Refining a nanobody against a YjzC family protein

The site on this YjzC family protein from Planctomycetia posed a problem of mixed chemistry. Its loops and strands placed nonpolar side chains among polar and charged ones, with several glycines offering only backbone. A binder had to cover the greasy patches without leaving the neighboring polar groups cut off from both water and hydrogen-bond partners. Every structure and every effect on binding described here was predicted by computer, not measured.

Target sequence: MSTSTQVRIHTGQPCPASGIYRFDGYLDGTIYPSPLPGEREVALSRPNIAPPIRSANKGCFWLLVRPS

Starting nanobody: QVQLQESGGGLVQAGGSLRLSCAASGHTSSIGAVGWFRQAPGKEREFVGAIIFSIDFTSYADSVKDRFTISRDNAKNTVYLEMNNLKPEDTAVYYCAAGLPDSIYKLYRGRADYWGQGTQVTVSS

A model of the two together, with the target as the first chain:
């Protein structure tokens, strides 16, 4: 498998590629509080704006794990 | 390119309220988020809160989250920090800072593309 470029965006950015994104830590550099199970992944369609983790009321990074 | 100016600071009694303003001028359409920071004498500058413009999402440091509110008035190119139930520990110089859309995360790490000059808030006991 390729280990080169991964698509990583943050809350407030337009999604550059459609697919399933996984929570990759908060913007402040922490991982707490843990997102709810249903919040750990999000489906985004280009160019939808990446959301925050609502249960934590914090912005976060999103890593593309399953392109579509 | 972007200039930021804070106003509204001053002296207030504990339990009181203040509203700070951060007026932006210049190429303001390039701003993706505004953050508020504060620095007390002898301490590091700390994050207070921020607003991400694309989704109007606000977030706050734990120490202030139930007492401070960030809002904006797009017509005036101004972001506000409403501070309620102020404590002596809130005494600091308050700064606003702006981030570009692709680097908004920097605000949460204490970095920004543009900074204001600061406004003093002093809370007496």
């Amino acid at each position: 498998m390729s280990t080169s470029t991964q698509v990583r965006i943050h809350t407030g950015q337009p999604c550059p590629a459609s697919g399933i994104y996984r929570f990759d830590g908060y913007l402040d550099g922490t991982i707490y509080p843990s997102p709810l199970p249903g919040e750990r992944e999000v489906a985004l369609s280009r160019p939808n704006i990446a959301p925050p983790i609502r249960s934590a009321n914090k912005g976060c990074f999103w890593l593309l794990v399953r392109p579509s | 390119q972007v200039q930021l100016q804070e106003s509204g600071g001053g002296l207030v009694q504990a339990g009181g309220s203040l509203r700070l303003s951060c007026a932006a001028s210049g190429h303001t359409s390039s701003i993706g988020a505004v953050g508020w920071f504060r620095q007390a004498p002898g301490k590091e500058r700390e994050f207070v809160g921020a607003i991400i413009f694309s989704i109007d999402f606000t977030s706050y440091a734990d120490s202030v989250k139930d007492r401070f509110t960030i809002s904006r008035d797009n017509a005036k190119n101004t972001v506000y920090l409403e501070m309620n139930n102020l404590k002596p520990e809130d005494t600091a110089v308050y700064y606003c800072a702006a981030g570009l859309p692709d680097s908004i995360y920097k605000l949460y790490r204490g970095r920004a593309d543009y900074w204001g000059q600061g406004t003093q808030v002093t809370v007496s006991s």

Residues are numbered sequentially along each chain, not by an antibody scheme. In the starting model, the nanobody's CDR2 loop made a hydrogen bond from S54 to the backbone of target G12, set I55 against target I49, and laid F57 across target P52, N57 and K58. In CDR3, I104 rested on target H10, Y105 on target H10 and F61, and Y108 on target L27 and D28, while R109 hydrogen-bonded to the backbone of target L27. Each round changed the template, meaning the best nanobody so far, and was judged against it.

1. Y105R replaced the CDR3 tyrosine that lay against target H10 and F61. The result was a large predicted loss. No reliable arrangement of the complex emerged, so new contacts could not be read, but a flexible, charged chain was probably a poor substitute for a ring beside two other rings.

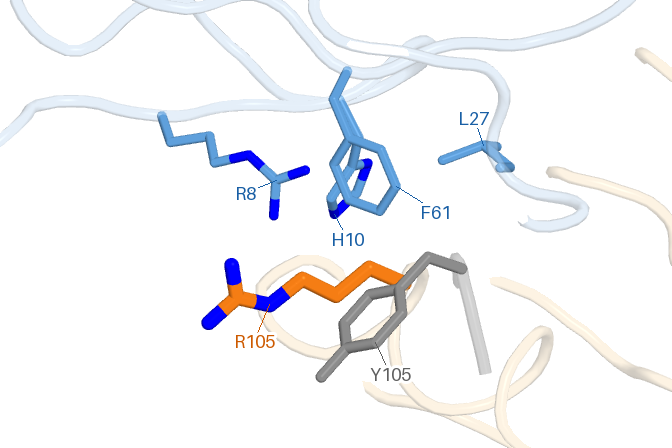
Y105R is shown with target R8, H10, L27 and F61, with the old side chain in gray, the new one in orange and target residues in blue. Here and below, any dashes link polar atoms that lie close in one sampled model; the text goes by what most predictions agree on, which may be fewer bonds.

2. R109L put leucine in place of the CDR3 arginine that bonded to the backbone of target L27. This variant was predicted to bind worse. Leucine only grazed that residue, and binder Y108 lost its contact with target D28. A hydrocarbon side chain cannot donate a hydrogen bond, which likely accounted for part of the loss.

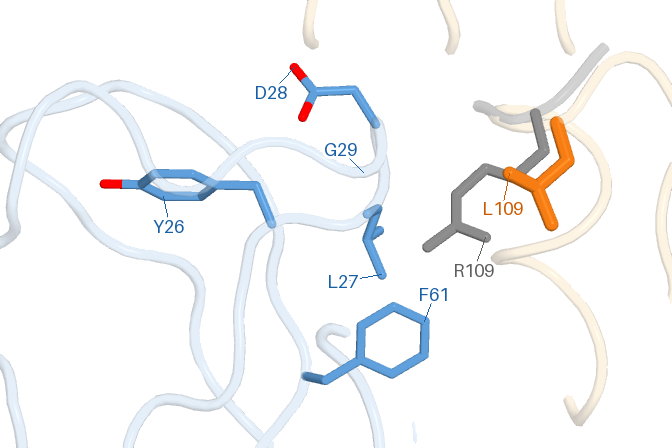
R109L is shown with target Y26, L27, D28, G29 and F61.

3. S59G removed a CDR2 side chain that lightly touched target N57. The change was expected to reduce affinity. Glycine kept the faint contact, but the hydrogen bond from binder R109 to target L27 disappeared. Added backbone flexibility may have shifted the fit, though the local contacts did not explain the result.

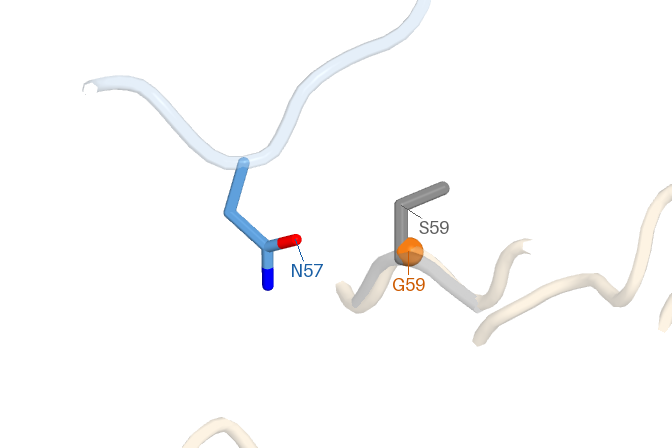
S59G is shown beside target N57.

4. P101Q exchanged a CDR3 proline that brushed target H10 and Q13 for glutamine. It brought a predicted gain and became part of the template. Glutamine made only a marginal contact with target H10, so the contacts offered no clear explanation. Releasing proline's constraint on the backbone may have let the loop settle more comfortably.

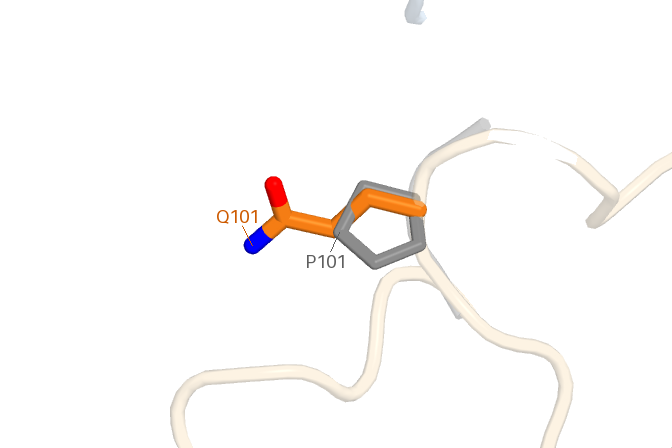
P101Q is shown with no target residue near enough to be drawn.

5. Y108F took the hydroxyl off the CDR3 ring resting on target L27 and D28. Predicted affinity was essentially unchanged, and the template kept its tyrosine. Phenylalanine met the same two residues, suggesting that the ring did most of the work.

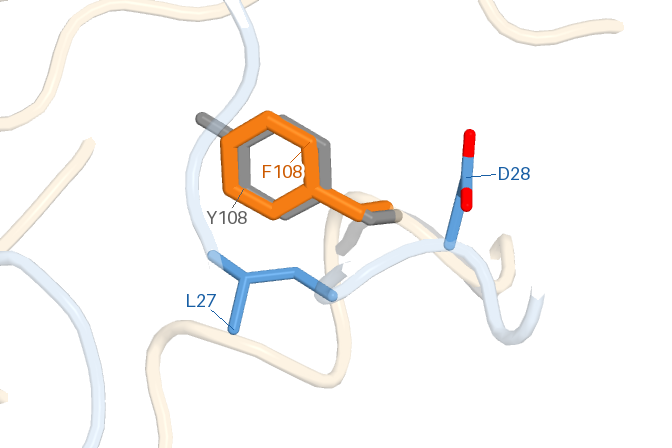
Y108F is shown with target L27 and D28.

6. Y105N+R109K altered two CDR3 residues. In this template Y105 lay against target L27 and F61, while R109 bonded to the backbone of target L27 and leaned on target D28. The pair was expected to reduce affinity sharply, and the nanobody could not be placed with confidence. Losing the ring, losing arginine's reach, or both could have been responsible.

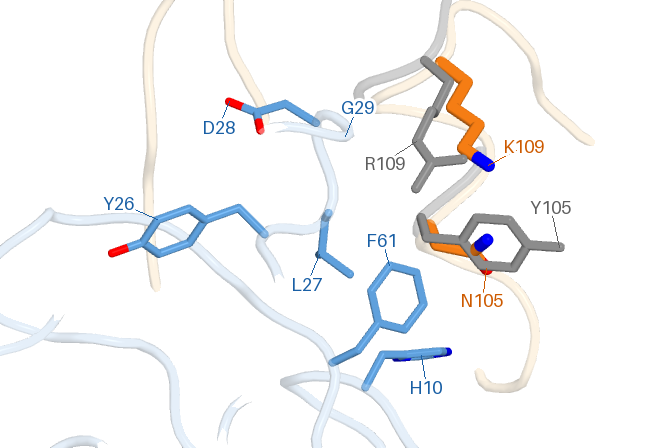
Y105N+R109K is shown with target H10, Y26, L27, D28, G29 and F61.

7. S54A+D102Y changed the CDR2 serine bonded to the backbone of target G12 and a CDR3 aspartate that skimmed target H10. Binding was predicted to stay about level, so neither change was kept. Alanine sat against target G12 without the hydrogen bond. The new tyrosine contacted target Q13 and, through its own backbone, bonded to target H10. A loss and a gain may have cancelled, or both changes may have mattered little.

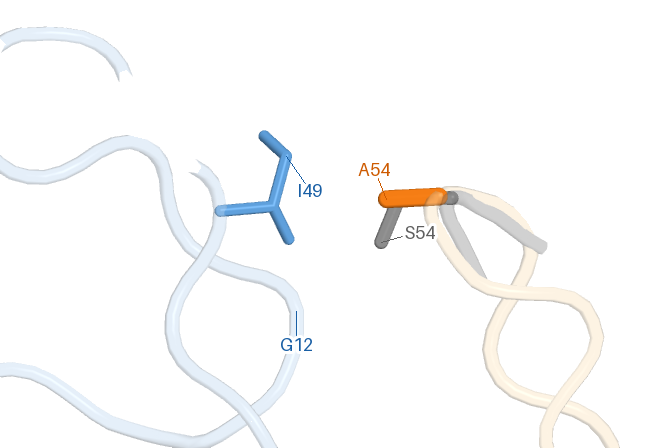
S54A is shown with target G12 and I49.

8. D102R+I104M reversed the charge of the aspartate near target H10 and replaced the isoleucine resting on that histidine. This CDR3 pair was expected to enhance affinity, and both changes entered the template. Arginine only brushed target H10 and Q13, methionine covered target H10 and G12, and binder Y105 regained its contact with target H10. The unbranched methionine may have followed the surface more closely, but neither change was tested alone.

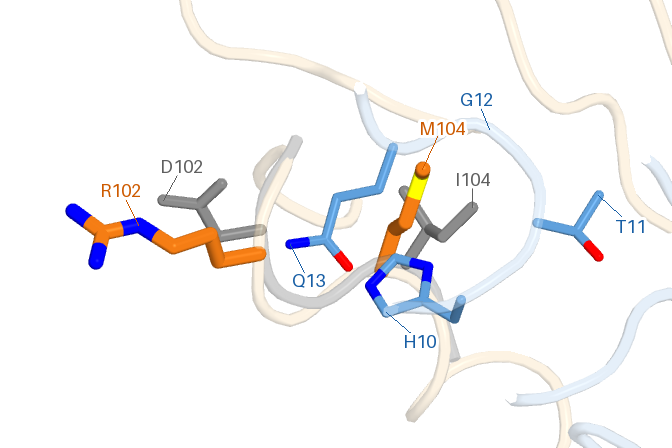
D102R+I104M is shown with target H10, T11, G12 and Q13.

9. M104W+Y108F enlarged the residue covering target H10 and G12 and trimmed the tyrosine on target L27 and D28. The variant was predicted to bind much worse. Both positions kept their partners, tryptophan also reached target L27, and binder S59 gained a hydrogen bond to the backbone of target N57. However, binder I52 came away from target T11. Since Y108F alone had been neutral, the bulky tryptophan was the likelier cause, perhaps by displacing CDR2. Added contacts need not mean a better fit.

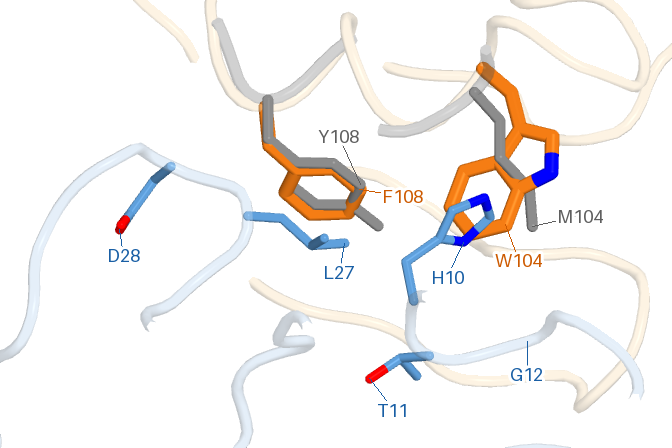
M104W+Y108F is shown with target H10, T11, G12, L27 and D28.

10. Y105R was tried on the newer template, where the tyrosine again lay against target H10 and F61. A large predicted loss followed. This time the complex could be modelled, and arginine touched the same two residues. Reaching them was apparently not enough: the patch seemed to suit an aromatic ring, and partly burying a charge there was probably costly.

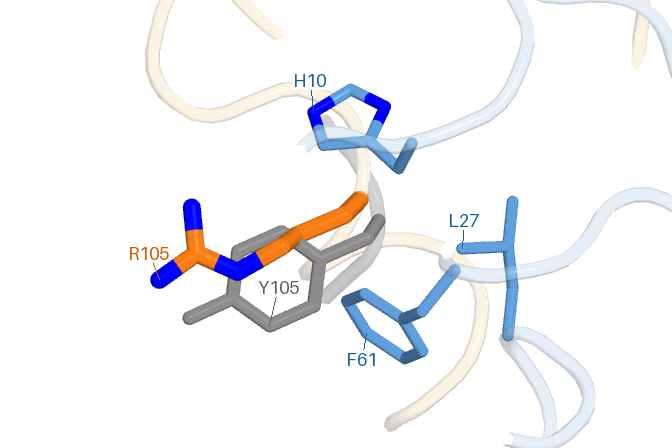
Y105R is shown with target H10, L27 and F61.

11. Y108K substituted lysine for the ring on target L27 and D28. It was expected to reduce affinity greatly, and no dependable model of the complex resulted. Although lysine could in principle pair with the target's aspartate, the tolerance of phenylalanine suggested that a broad surface over the leucine mattered more.

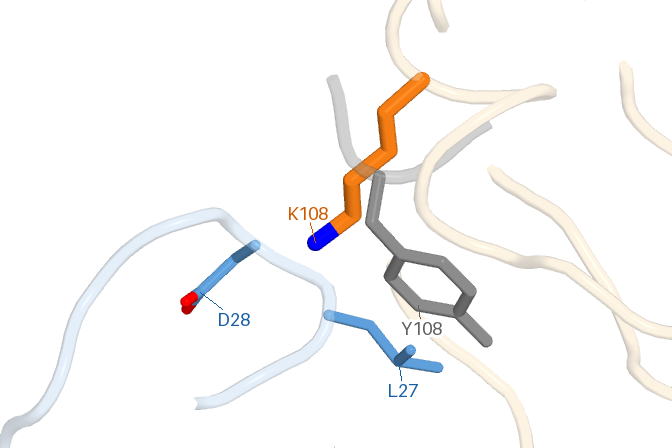
Y108K is shown with target L27 and D28.

12. I52E+Y108D introduced acids at the CDR2 isoleucine touching target T11 and the CDR3 tyrosine on target L27 and D28. The predicted loss was severe, and the nanobody's placement became uncertain. Carboxylates are costly to remove from water, and one at position 108 might also have been repelled by target D28. The share of each change remained unknown.

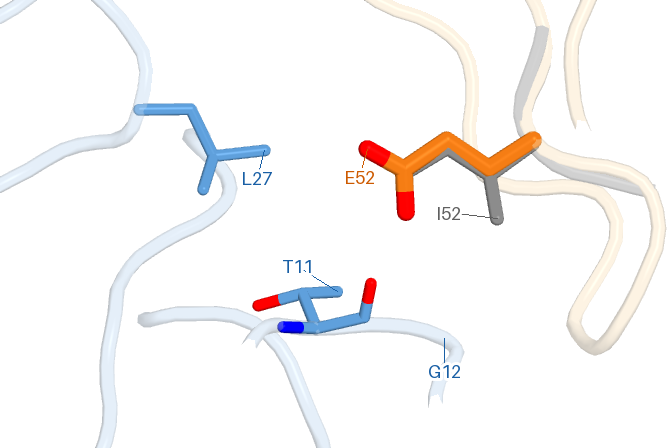
I52E is shown with target T11, G12 and L27, with the variant superimposed on the template's pose.

13. S54D placed a charge on the CDR2 position that bonded to the backbone of target G12. The nanobody was predicted to bind far worse. Aspartate lost the bond and made only glancing contact with target G12 and I49. Unlike serine, a charged aspartate side chain cannot donate a hydrogen bond, and it probably found no compensating partner here.

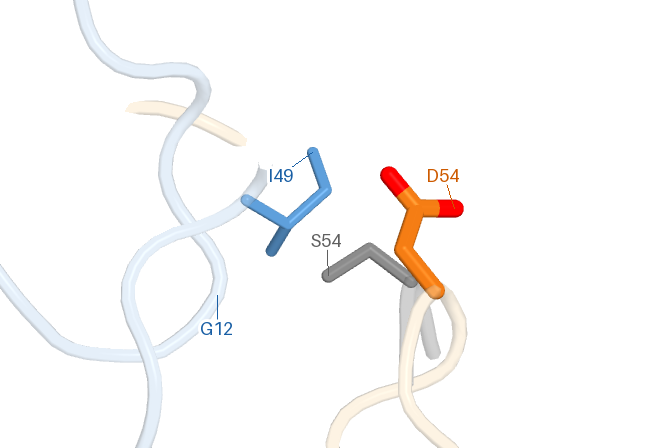
S54D is shown with target G12 and I49.

14. S54Q+T58A replaced the same serine at target G12, along with a CDR2 threonine that grazed target N57. Together they gave a predicted loss. Glutamine skimmed target G12, P14 and I49 without the hydrogen bond, while alanine stayed in light contact with target N57. Glutamine may have been too long for serine's geometry, although T58A could also have contributed.

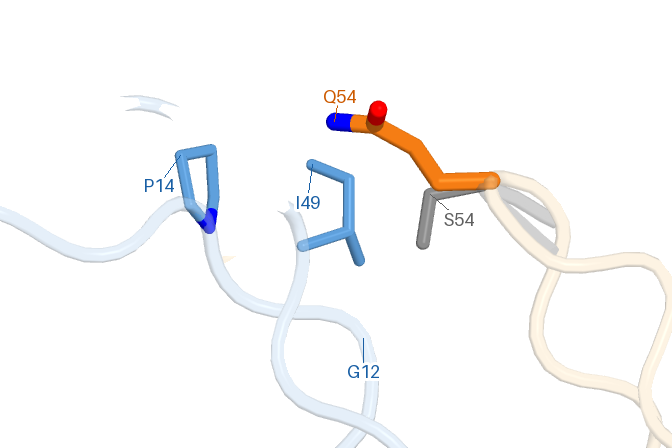
S54Q is shown with target G12, P14 and I49.

15. R102D+R109K changed two CDR3 arginines, the first brushing target H10 and Q13 and the second bonded to the backbone of target L27. Much weaker binding was predicted, with no trustworthy geometry to inspect. Earlier templates had accommodated aspartate at 102, so suspicion fell on lysine, which is shorter than arginine and lacks its flat array of donors. R109K was never tested alone, however.

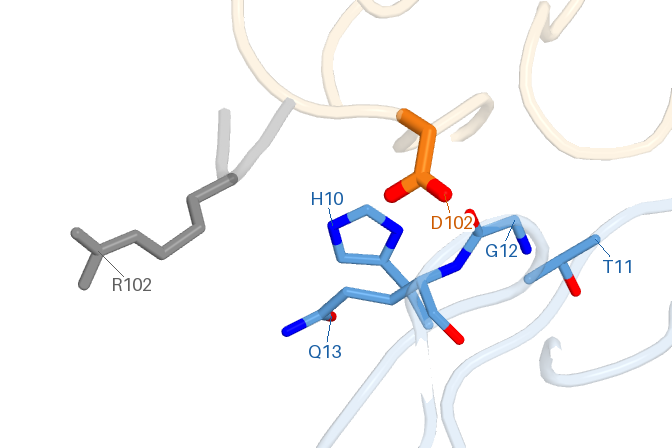
R102D is shown with target H10, T11, G12 and Q13, with the variant overlaid on the template's pose.

16. S59E put a longer, acidic side chain at the CDR2 position that lightly touched target N57. The variant was predicted to bind better and became the template. Glutamate lay against target K58 and hydrogen-bonded to the backbone of target G59. These interactions, perhaps helped by the lysine's positive charge, appeared to outweigh a close approach to the negatively charged target D28.

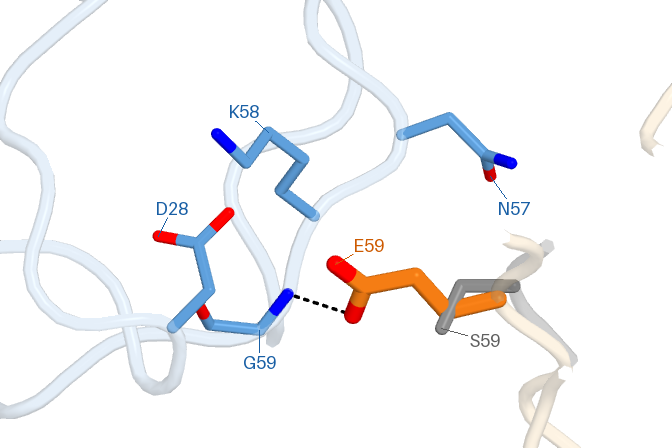
S59E is shown with target D28, N57, K58 and G59.

17. Y108F again removed the hydroxyl from this CDR3 tyrosine, which now rested on target L27 alone. There was no appreciable predicted difference, and the template stood. Phenylalanine kept that contact, and binder F57 picked up one with target G59. As in round 5, the hydroxyl seemed dispensable.

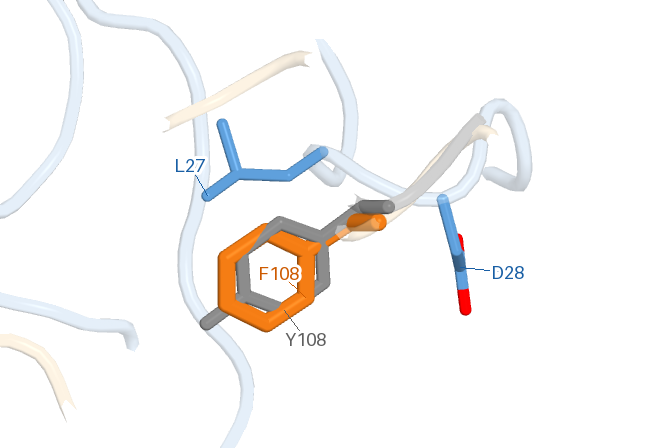
Y108F is shown beside target L27 and D28.

The best design was the template from round 16, carrying S59E+P101Q+D102R+I104M. It was predicted to bind far better than the starting nanobody, and its interface was modelled with confidence.

Final nanobody: QVQLQESGGGLVQAGGSLRLSCAASGHTSSIGAVGWFRQAPGKEREFVGAIIFSIDFTEYADSVKDRFTISRDNAKNTVYLEMNNLKPEDTAVYYCAAGLQRSMYKLYRGRADYWGQGTQVTVSS

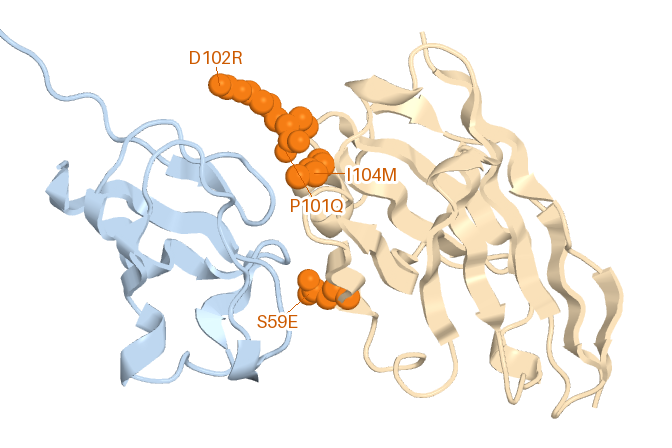
The whole final complex is shown with the target in pale blue, the binder in pale orange and the side chains that differ from the start as orange spheres.

For this target, the predictions favored aromatic packing combined with hydrogen bonds to the target's backbone. In CDR3, that meant tyrosine at 105 against target H10 and F61, tyrosine or phenylalanine at 108 over target L27, and arginine at 109 reaching that leucine's backbone. Glutamine was preferred to proline at 101, and a flexible methionine at 104 was favored in combination with arginine at 102.

In CDR2, the predictions favored a small residue at 54, where serine bonded to target G12, and a glutamate at 59 long enough to reach target K58 and G59. Binder I52, I55 and F57 supplied nonpolar packing, although the last two were never varied. The changes to avoid, as computed, were charges in place of the rings at 105 and 108, aspartate at 54, glycine at 59, loss of arginine at 109 and, probably, a side chain as bulky as tryptophan at 104.